Editing a nanobody against Cas2

The target is the CRISPR-associated endoribonuclease Cas2 from Cyanophyceae: MLLYVVAYDIPCNKRRKKVSDLLEGYGQRVQYSVFECQLTTDQYNELRKRLKKQVKLAEDLPTRWGN

The starting nanobody, numbered sequentially along its chain, is: QVQLQESGGGLVQAGGSLRLSCVASGRTDSIHAIVWFRQAPGKERKFVAAILRRGPNFAESVKGRFTISRDNAKNTVHLQMNSLKPEDTAVYYCHSTDFDRGSAYWGKGTQVTVSS

Co-folded model of the target and the binder:
Amino acid sequence: MLLYVVAYDIPCNKRRKKVSDLLEGYGQRVQYSVFECQLTTDQYNELRKRLKKQVKLAEDLPTRWGN
Amino acid sequence: QVQLQESGGGLVQAGGSLRLSCVASGRTDSIHAIVWFRQAPGKERKFVAAILRRGPNFAESVKGRFTISRDNAKNTVHLQMNSLKPEDTAVYYCHSTDFDRGSAYWGKGTQVTVSS
Repeated sequence: MLLYVVAYDIPCNKRRKKVSDLLEGYGQRVQYSVFECQLTTDQYNELRKRLKKQVKLAEDLPTRWGN
Repeated sequence: QVQLQESGGGLVQAGGSLRLSCVASGRTDSIHAIVWFRQAPGKERKFVAAILRRGPNFAESVKGRFTISRDNAKNTVHLQMNSLKPEDTAVYYCHSTDFDRGSAYWGKGTQVTVSS
């Protein structure tokens, strides 16, 4: 079991609700757009695949570092 | 692999200030956010602050006292802690998740001790 922190920035209300509802099944909300999830690596990979179906990566995540 | 390193902790009197830094190194192109957590002795790790694209987010207990900033050129996030209270005593951790690779990264933590 590892602790994963999922932070997101989703402008679309409908998509944001789908992501937050999904995350409620995996962990606990610690801030408006931040969840903590105690998961195995396999469970996190499942969550990540499900999250990818709900998010627009270019719009929903913060700007990447290093550029 | 990404390494996160916290610094800036120490002993300070109540009402004082400290500035923490979290430096990311390694393959940082895949990390998007750095999130601060803290853990007091015998307690659960608790959210403190994050800086996201649309702005900073703070735990209610630190709003108005803490600020957060990001220096993308140095891959560093700073947590400015003002008006410190004994209740702020904890080990402070920075955290990031690599969504593309499915990995999570935690720093080793920096101790903050606020005396009366």

Every structure and outcome here is a computer prediction, not a measurement.

We begin with I31P+N57V, and the predicted effect is strongly positive. In the binder's CDR1, Ile31 lay against the target's Trp65 and shared a backbone hydrogen bond with it. Proline has no backbone hydrogen to donate, and only grazes the target's Pro62, Thr63 and Arg64. Yet Trp65 gains new neighbours in the binder's framework: Leu4, Cys22 and Ala24. In CDR2, Val57 rests against the target's Gln31, which Asn57 hardly reached, although the binder's Phe58 loses its backbone bond there. Better burial of the tryptophan may outweigh the lost bonds, but we cannot credit either edit alone. Both go into the baseline, the design we build on and compare against.

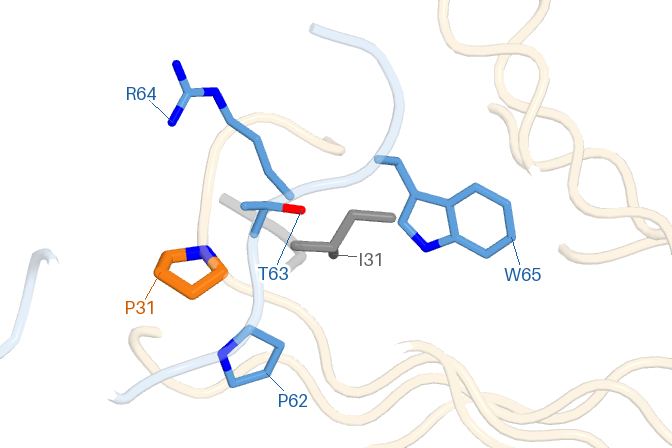
I31P beside the target's Pro62, Thr63, Arg64 and Trp65, with the old side chain gray, the new one orange and target residues blue. Dashes in these pictures mark polar contacts in a single prediction; only those that persist from model to model count as bonds in the text.

Next comes L52Y+G55N, which is expected to be a much weaker binder. In CDR2, Leu52 fits against the target's Ala7, Tyr8 and Asp9, and Gly55 skims Asp9. The model cannot place this variant reliably, so we have no new contacts to read. Tyrosine may be too bulky, or the loop may need glycine's flexibility. We keep the baseline.

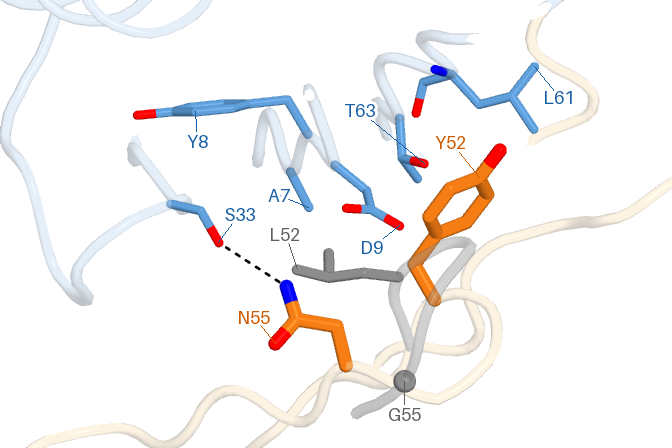
L52Y+G55N near the target's Ala7, Tyr8 and Asp9.

With I34M+L52W, the design is far less likely to bind, by the model. Ile34 in CDR1 touches the target's Trp65, and we again replace the leucine beside the target's Ala7. No dependable arrangement emerges. Two aromatic replacements at binder position 52 now suggest limited room, although each came with another edit.

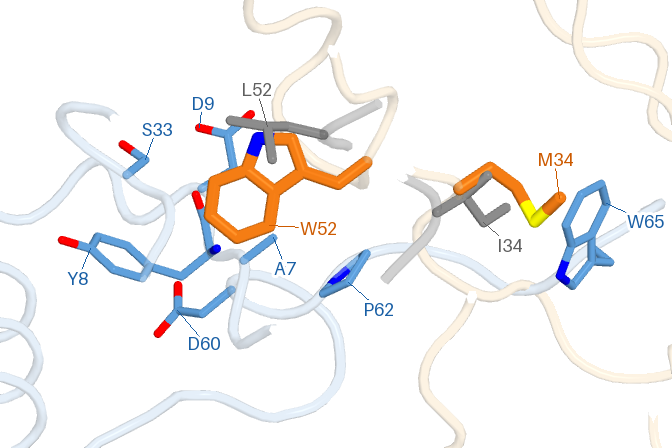
I34M+L52W laid onto the baseline pose, near the target's Ala7, Asp9 and Trp65.

For S30Y+R53Y, the predicted effect is sharply negative. The binder's Ser30 only brushes the target's Arg64, but its Arg53 hydrogen-bonds to the target backbone at Ala58, Glu59 and Leu61. Arginine carries several donors on a long arm, which tyrosine cannot imitate. That is a plausible cause, though the variant's placement is too uncertain to confirm it.

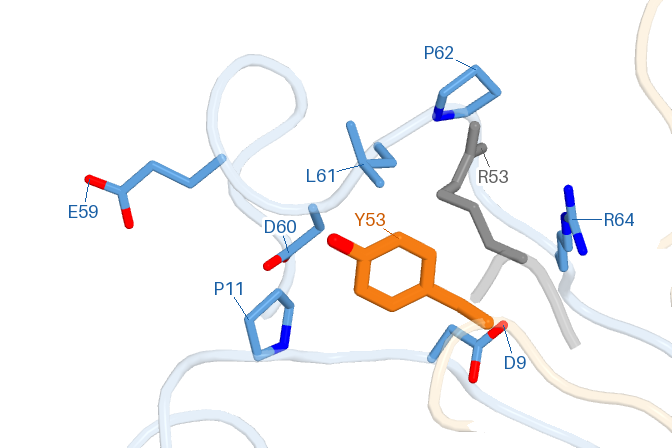
R53Y beside the target's Glu59, Asp60 and Leu61.

Moving to CDR3, S96D+G102D is expected to bind much more weakly. The binder's Ser96 touches and hydrogen-bonds to the target's Trp65, while its Gly102 bonds through the backbone to the target's Tyr4. The resulting complex is unresolved. Burying charge beside aromatic rings is costly, and these aspartates may be paying that price.

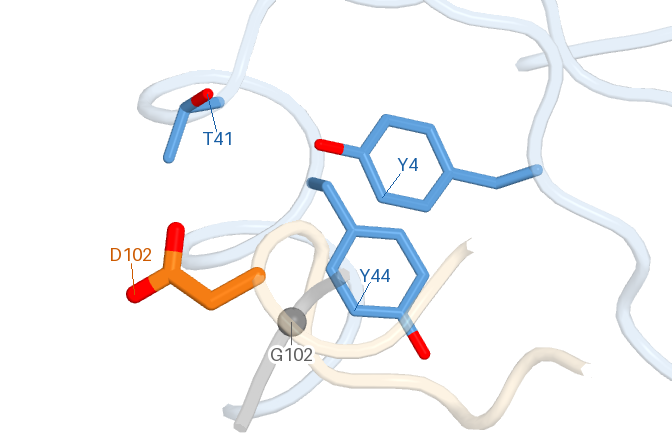
G102D laid onto the baseline pose, near the target's Tyr4, Thr41 and Tyr44.

T97S+S103L also has a large negative predicted effect. Thr97 in CDR3 sits against the target's Tyr4 and Val5 and bonds to the Val5 backbone, whereas the binder's Ser103 scarcely meets Tyr4. Serine keeps threonine's hydroxyl but drops its methyl group, perhaps loosening the fit, and leucine adds bulk nearby. Without a trustworthy structure, either could be responsible.

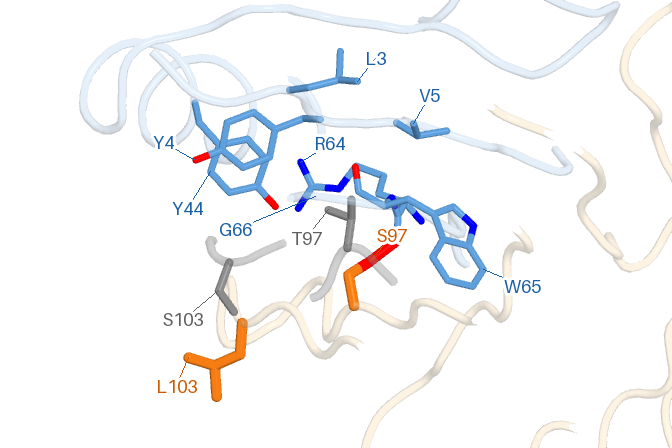
T97S+S103L near the target's Leu3, Tyr4 and Val5.

Now take P31I+H32D, which the model finds much less likely to bind. It restores the original isoleucine in place of the lightly engaged proline, and removes the binder's His32, which leans on the target's Trp65 and shares a backbone bond with its Thr63. The variant finds no settled position. Isoleucine was compatible with the starting complex, so I suspect the trade of a ring for a negative charge beside Trp65.

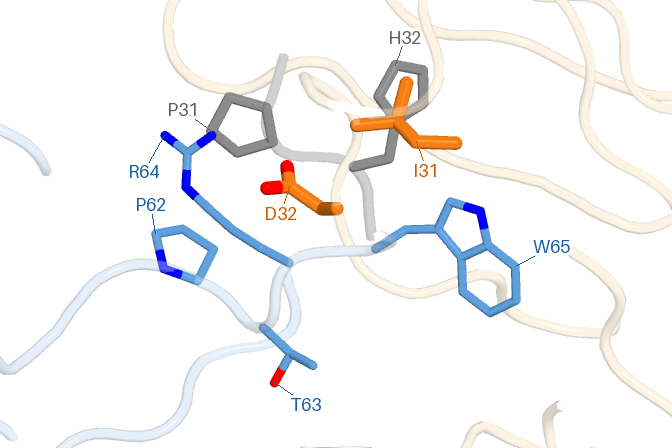
P31I+H32D beside the target's Pro62, Thr63, Arg64 and Trp65.

R53S+A104S is expected to be a far weaker binder, and here we can inspect the new contacts. The binder's Ser53 bonds to the target's Asp9, but the arginine's bonds to Ala58, Glu59 and Leu61 are gone. In CDR3, Ser104 exchanges alanine's contact with the target's Tyr4 for contact with Leu2 and a bond to the Leu3 backbone. Backbone bonds appear elsewhere, to the target's Gln31 and Tyr44, while the binder's Leu4 and Cys22 lose touch with Trp65 and its His32 releases Thr63. The new bonds apparently cannot make up for a looser hold on this target loop.

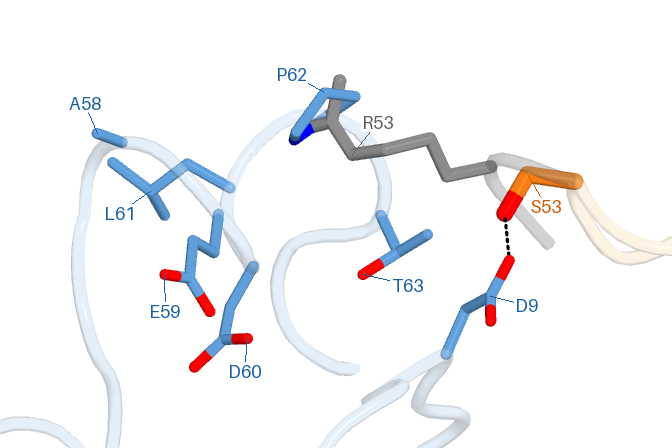
R53S near the target's Asp9, Ala58, Glu59 and Leu61.

The predicted effect of F99Q+D100N is heavily negative. Phe99 in CDR3 nestles among the target's Arg48, Leu51, Lys52 and Leu61, with a backbone bond to Arg48, while the binder's Asp100 is at the fringe of that arginine. Leucines and the carbon stems of basic residues make good surroundings for a ring. Polar glutamine probably suits them poorly, though the model offers no firm structure.

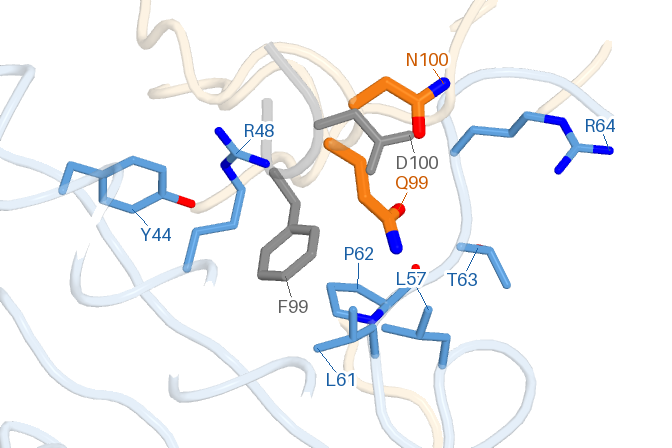
F99Q+D100N laid onto the baseline pose, near the target's Arg48, Leu57 and Leu61.

Back in CDR1, T28V+D29E is far less likely to bind, by the model. The binder's Thr28 touches the target's Trp65, and its Asp29 just reaches Arg64. Valine keeps threonine's shape and glutamate keeps aspartate's charge, yet the placement becomes unreliable. The contacts do not explain so large a change.

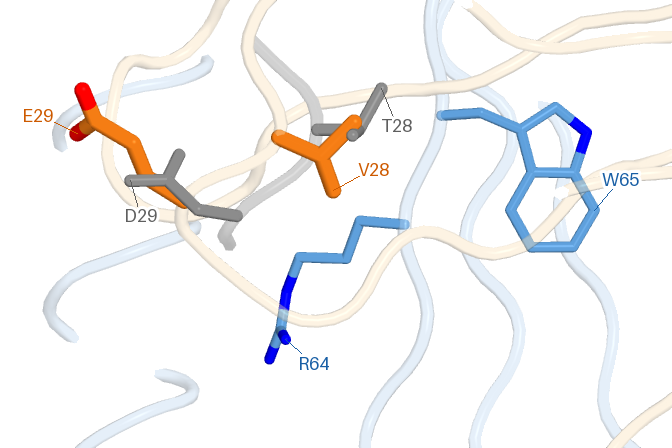
T28V+D29E beside the target's Arg64 and Trp65.

We expect F99V+S103G to be a much weaker binder as well. The binder's Ser103 has little contact to lose at the target's Tyr4, which points toward Phe99. Valine is hydrophobic but probably too short to span the target's Arg48, Leu51, Lys52 and Leu61. That remains an inference, as no credible complex is produced.

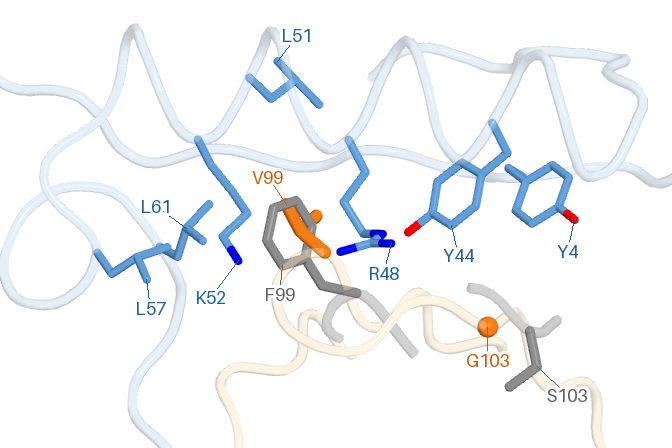
F99V+S103G near the target's Tyr4, Arg48, Leu51, Lys52 and Leu61.

For A33L+S96T, the predicted effect is strongly negative. Ala33 in CDR1 meets the target's Val5, and Ser96 in CDR3 bonds to its Trp65. Both edits enlarge a small residue already in contact, so crowding is a reasonable guess, even with the hydroxyl preserved. The model leaves the new contacts undetermined.

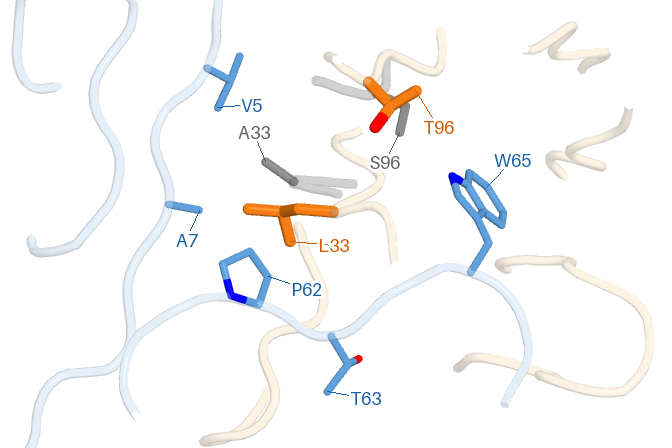
A33L+S96T laid onto the baseline pose, near the target's Val5, Ala7 and Trp65.

S30F+F58M comes out much less likely to bind in the model, with no reliable docking. The binder's Ser30 and Phe58 make only glancing contact, with the target's Arg64 and Gln31 respectively, so lost contacts explain little. This is another aromatic at binder position 30, which may sit badly in CDR1.

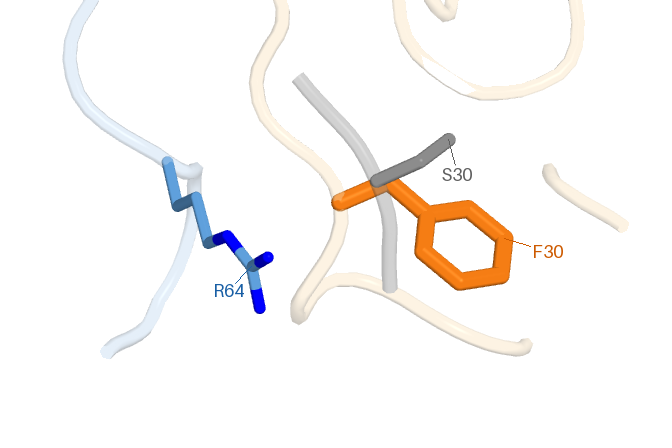
S30F beside the target's Arg64.

Then we have P31R+F58P, which is expected to be a much stronger binder. Where the binder's Pro31 only skirted the target's Pro62, Thr63 and Arg64, Arg31 reaches Leu57 and Leu61 and bonds to the Leu57 backbone. This suits arginine, with its greasy stem and hydrogen-bonding tip. In CDR2, Pro58 restores the backbone bond to the target's Gln31, perhaps by stiffening the loop. The binder's Thr28 and Asp100 also gain backbone bonds, to the target's Trp65 and Arg48, while CDR2 gives up some contact with the target's Asp9 and Pro11. We cannot separate the two edits, and both join the baseline.

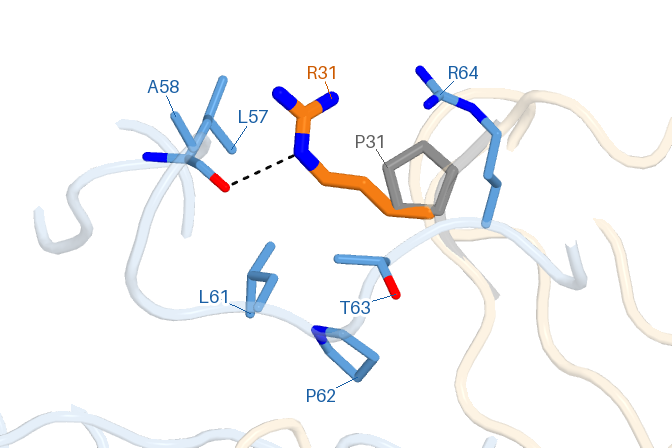
P31R near the target's Leu57, Leu61, Pro62, Thr63 and Arg64.

Against this new baseline, R53Q+T97S has a steeply negative predicted effect and no clear binding geometry. Glutamine can donate hydrogen bonds, but it is shorter than the binder's Arg53 and uncharged, so it may miss the target backbone at Ala58, Glu59 and Leu61. Serine again removes the methyl of the binder's Thr97, which now touches the target's Tyr44 as well as Tyr4 and Val5.

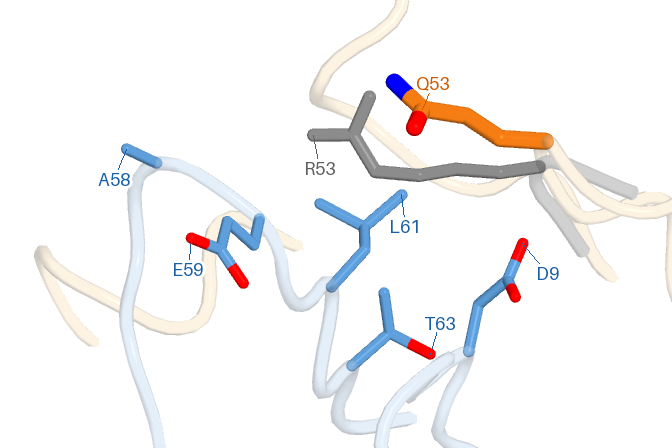
R53Q near the target's Ala58, Glu59 and Leu61.

By the model, D29L+T97Q is far less likely to bind, and its placement is uncertain. The binder's Asp29 now bonds through its backbone to the target's Arg64, and leucine removes a negative charge near that arginine. Glutamine puts a long, flexible chain where compact Thr97 met the target's Tyr4, Val5 and Tyr44. As with serine, the loss of threonine's branched shape may matter.

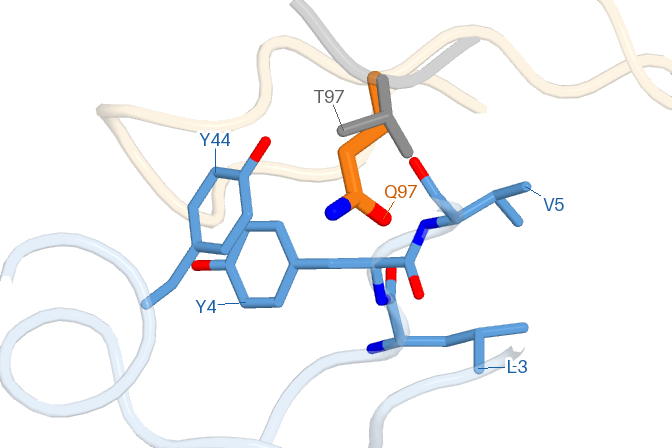
T97Q laid onto the baseline pose, near the target's Leu3, Tyr4, Val5 and Tyr44.

R31K+F99V is expected to bind far more weakly, again without a dependable structure. Lysine keeps the charge of the binder's Arg31 but lacks its broad, flat tip. Valine removes the Phe99 ring, which now also reaches the target's Leu57. Both original residues touch the target's Leu57 and Leu61, so the pair may uncover one shared patch. The baseline stands.

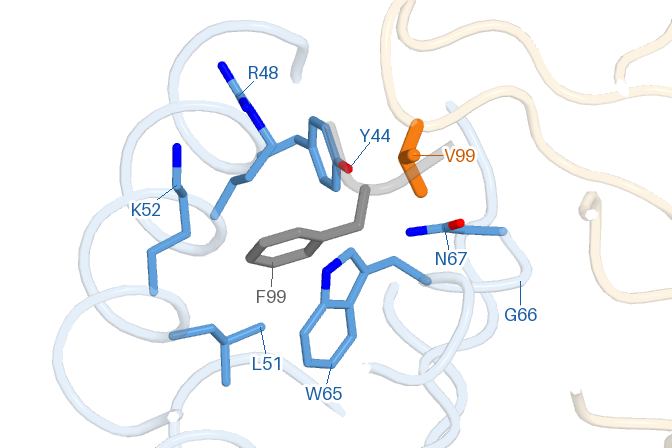
F99V near the target's Tyr44, Arg48, Leu51 and Lys52.

The best design overall carries I31R+N57V+F58P relative to the start. It is expected to be a much stronger binder, and the model is confident in its interface. Its sequence is: QVQLQESGGGLVQAGGSLRLSCVASGRTDSRHAIVWFRQAPGKERKFVAAILRRGPVPAESVKGRFTISRDNAKNTVHLQMNSLKPEDTAVYYCHSTDFDRGSAYWGKGTQVTVSS

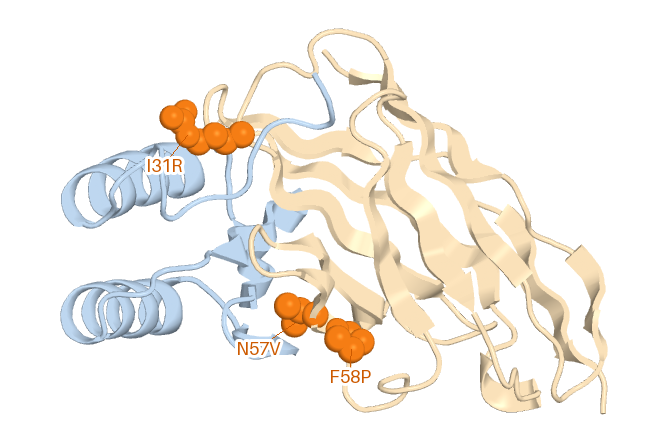
The final complex, with the target pale blue, the binder pale orange and side chains that differ from the start as orange spheres.

So what does this target want? Our edits came in pairs, which makes single-position lessons tentative. The predictions favor enclosing the target's Trp65 with the binder's Leu4, Cys22, Ala24, Thr28, His32, Ile34, Val77, Cys94 and a small hydroxyl-bearing Ser96. Along the target's strands, they favor compact binder residues: Ala33 and Thr97 at Val5, Leu52 at Ala7, and Val57 and Pro58 at Gln31. The binder's untouched Phe37, Phe47 and Trp106 add aromatic cover there, and its Arg54 pairs with the target's Asp9.

Around the target's Leu57 and Leu61, the predictions favor reach: an aromatic ring at binder position 99, and arginines at 31 and 53 that bond to the target backbone. They disfavor shortening those side chains, placing aromatics at binder positions 30 or 52, enlarging the small contact residues, and adding negative charge beside the target's Trp65 or Tyr4.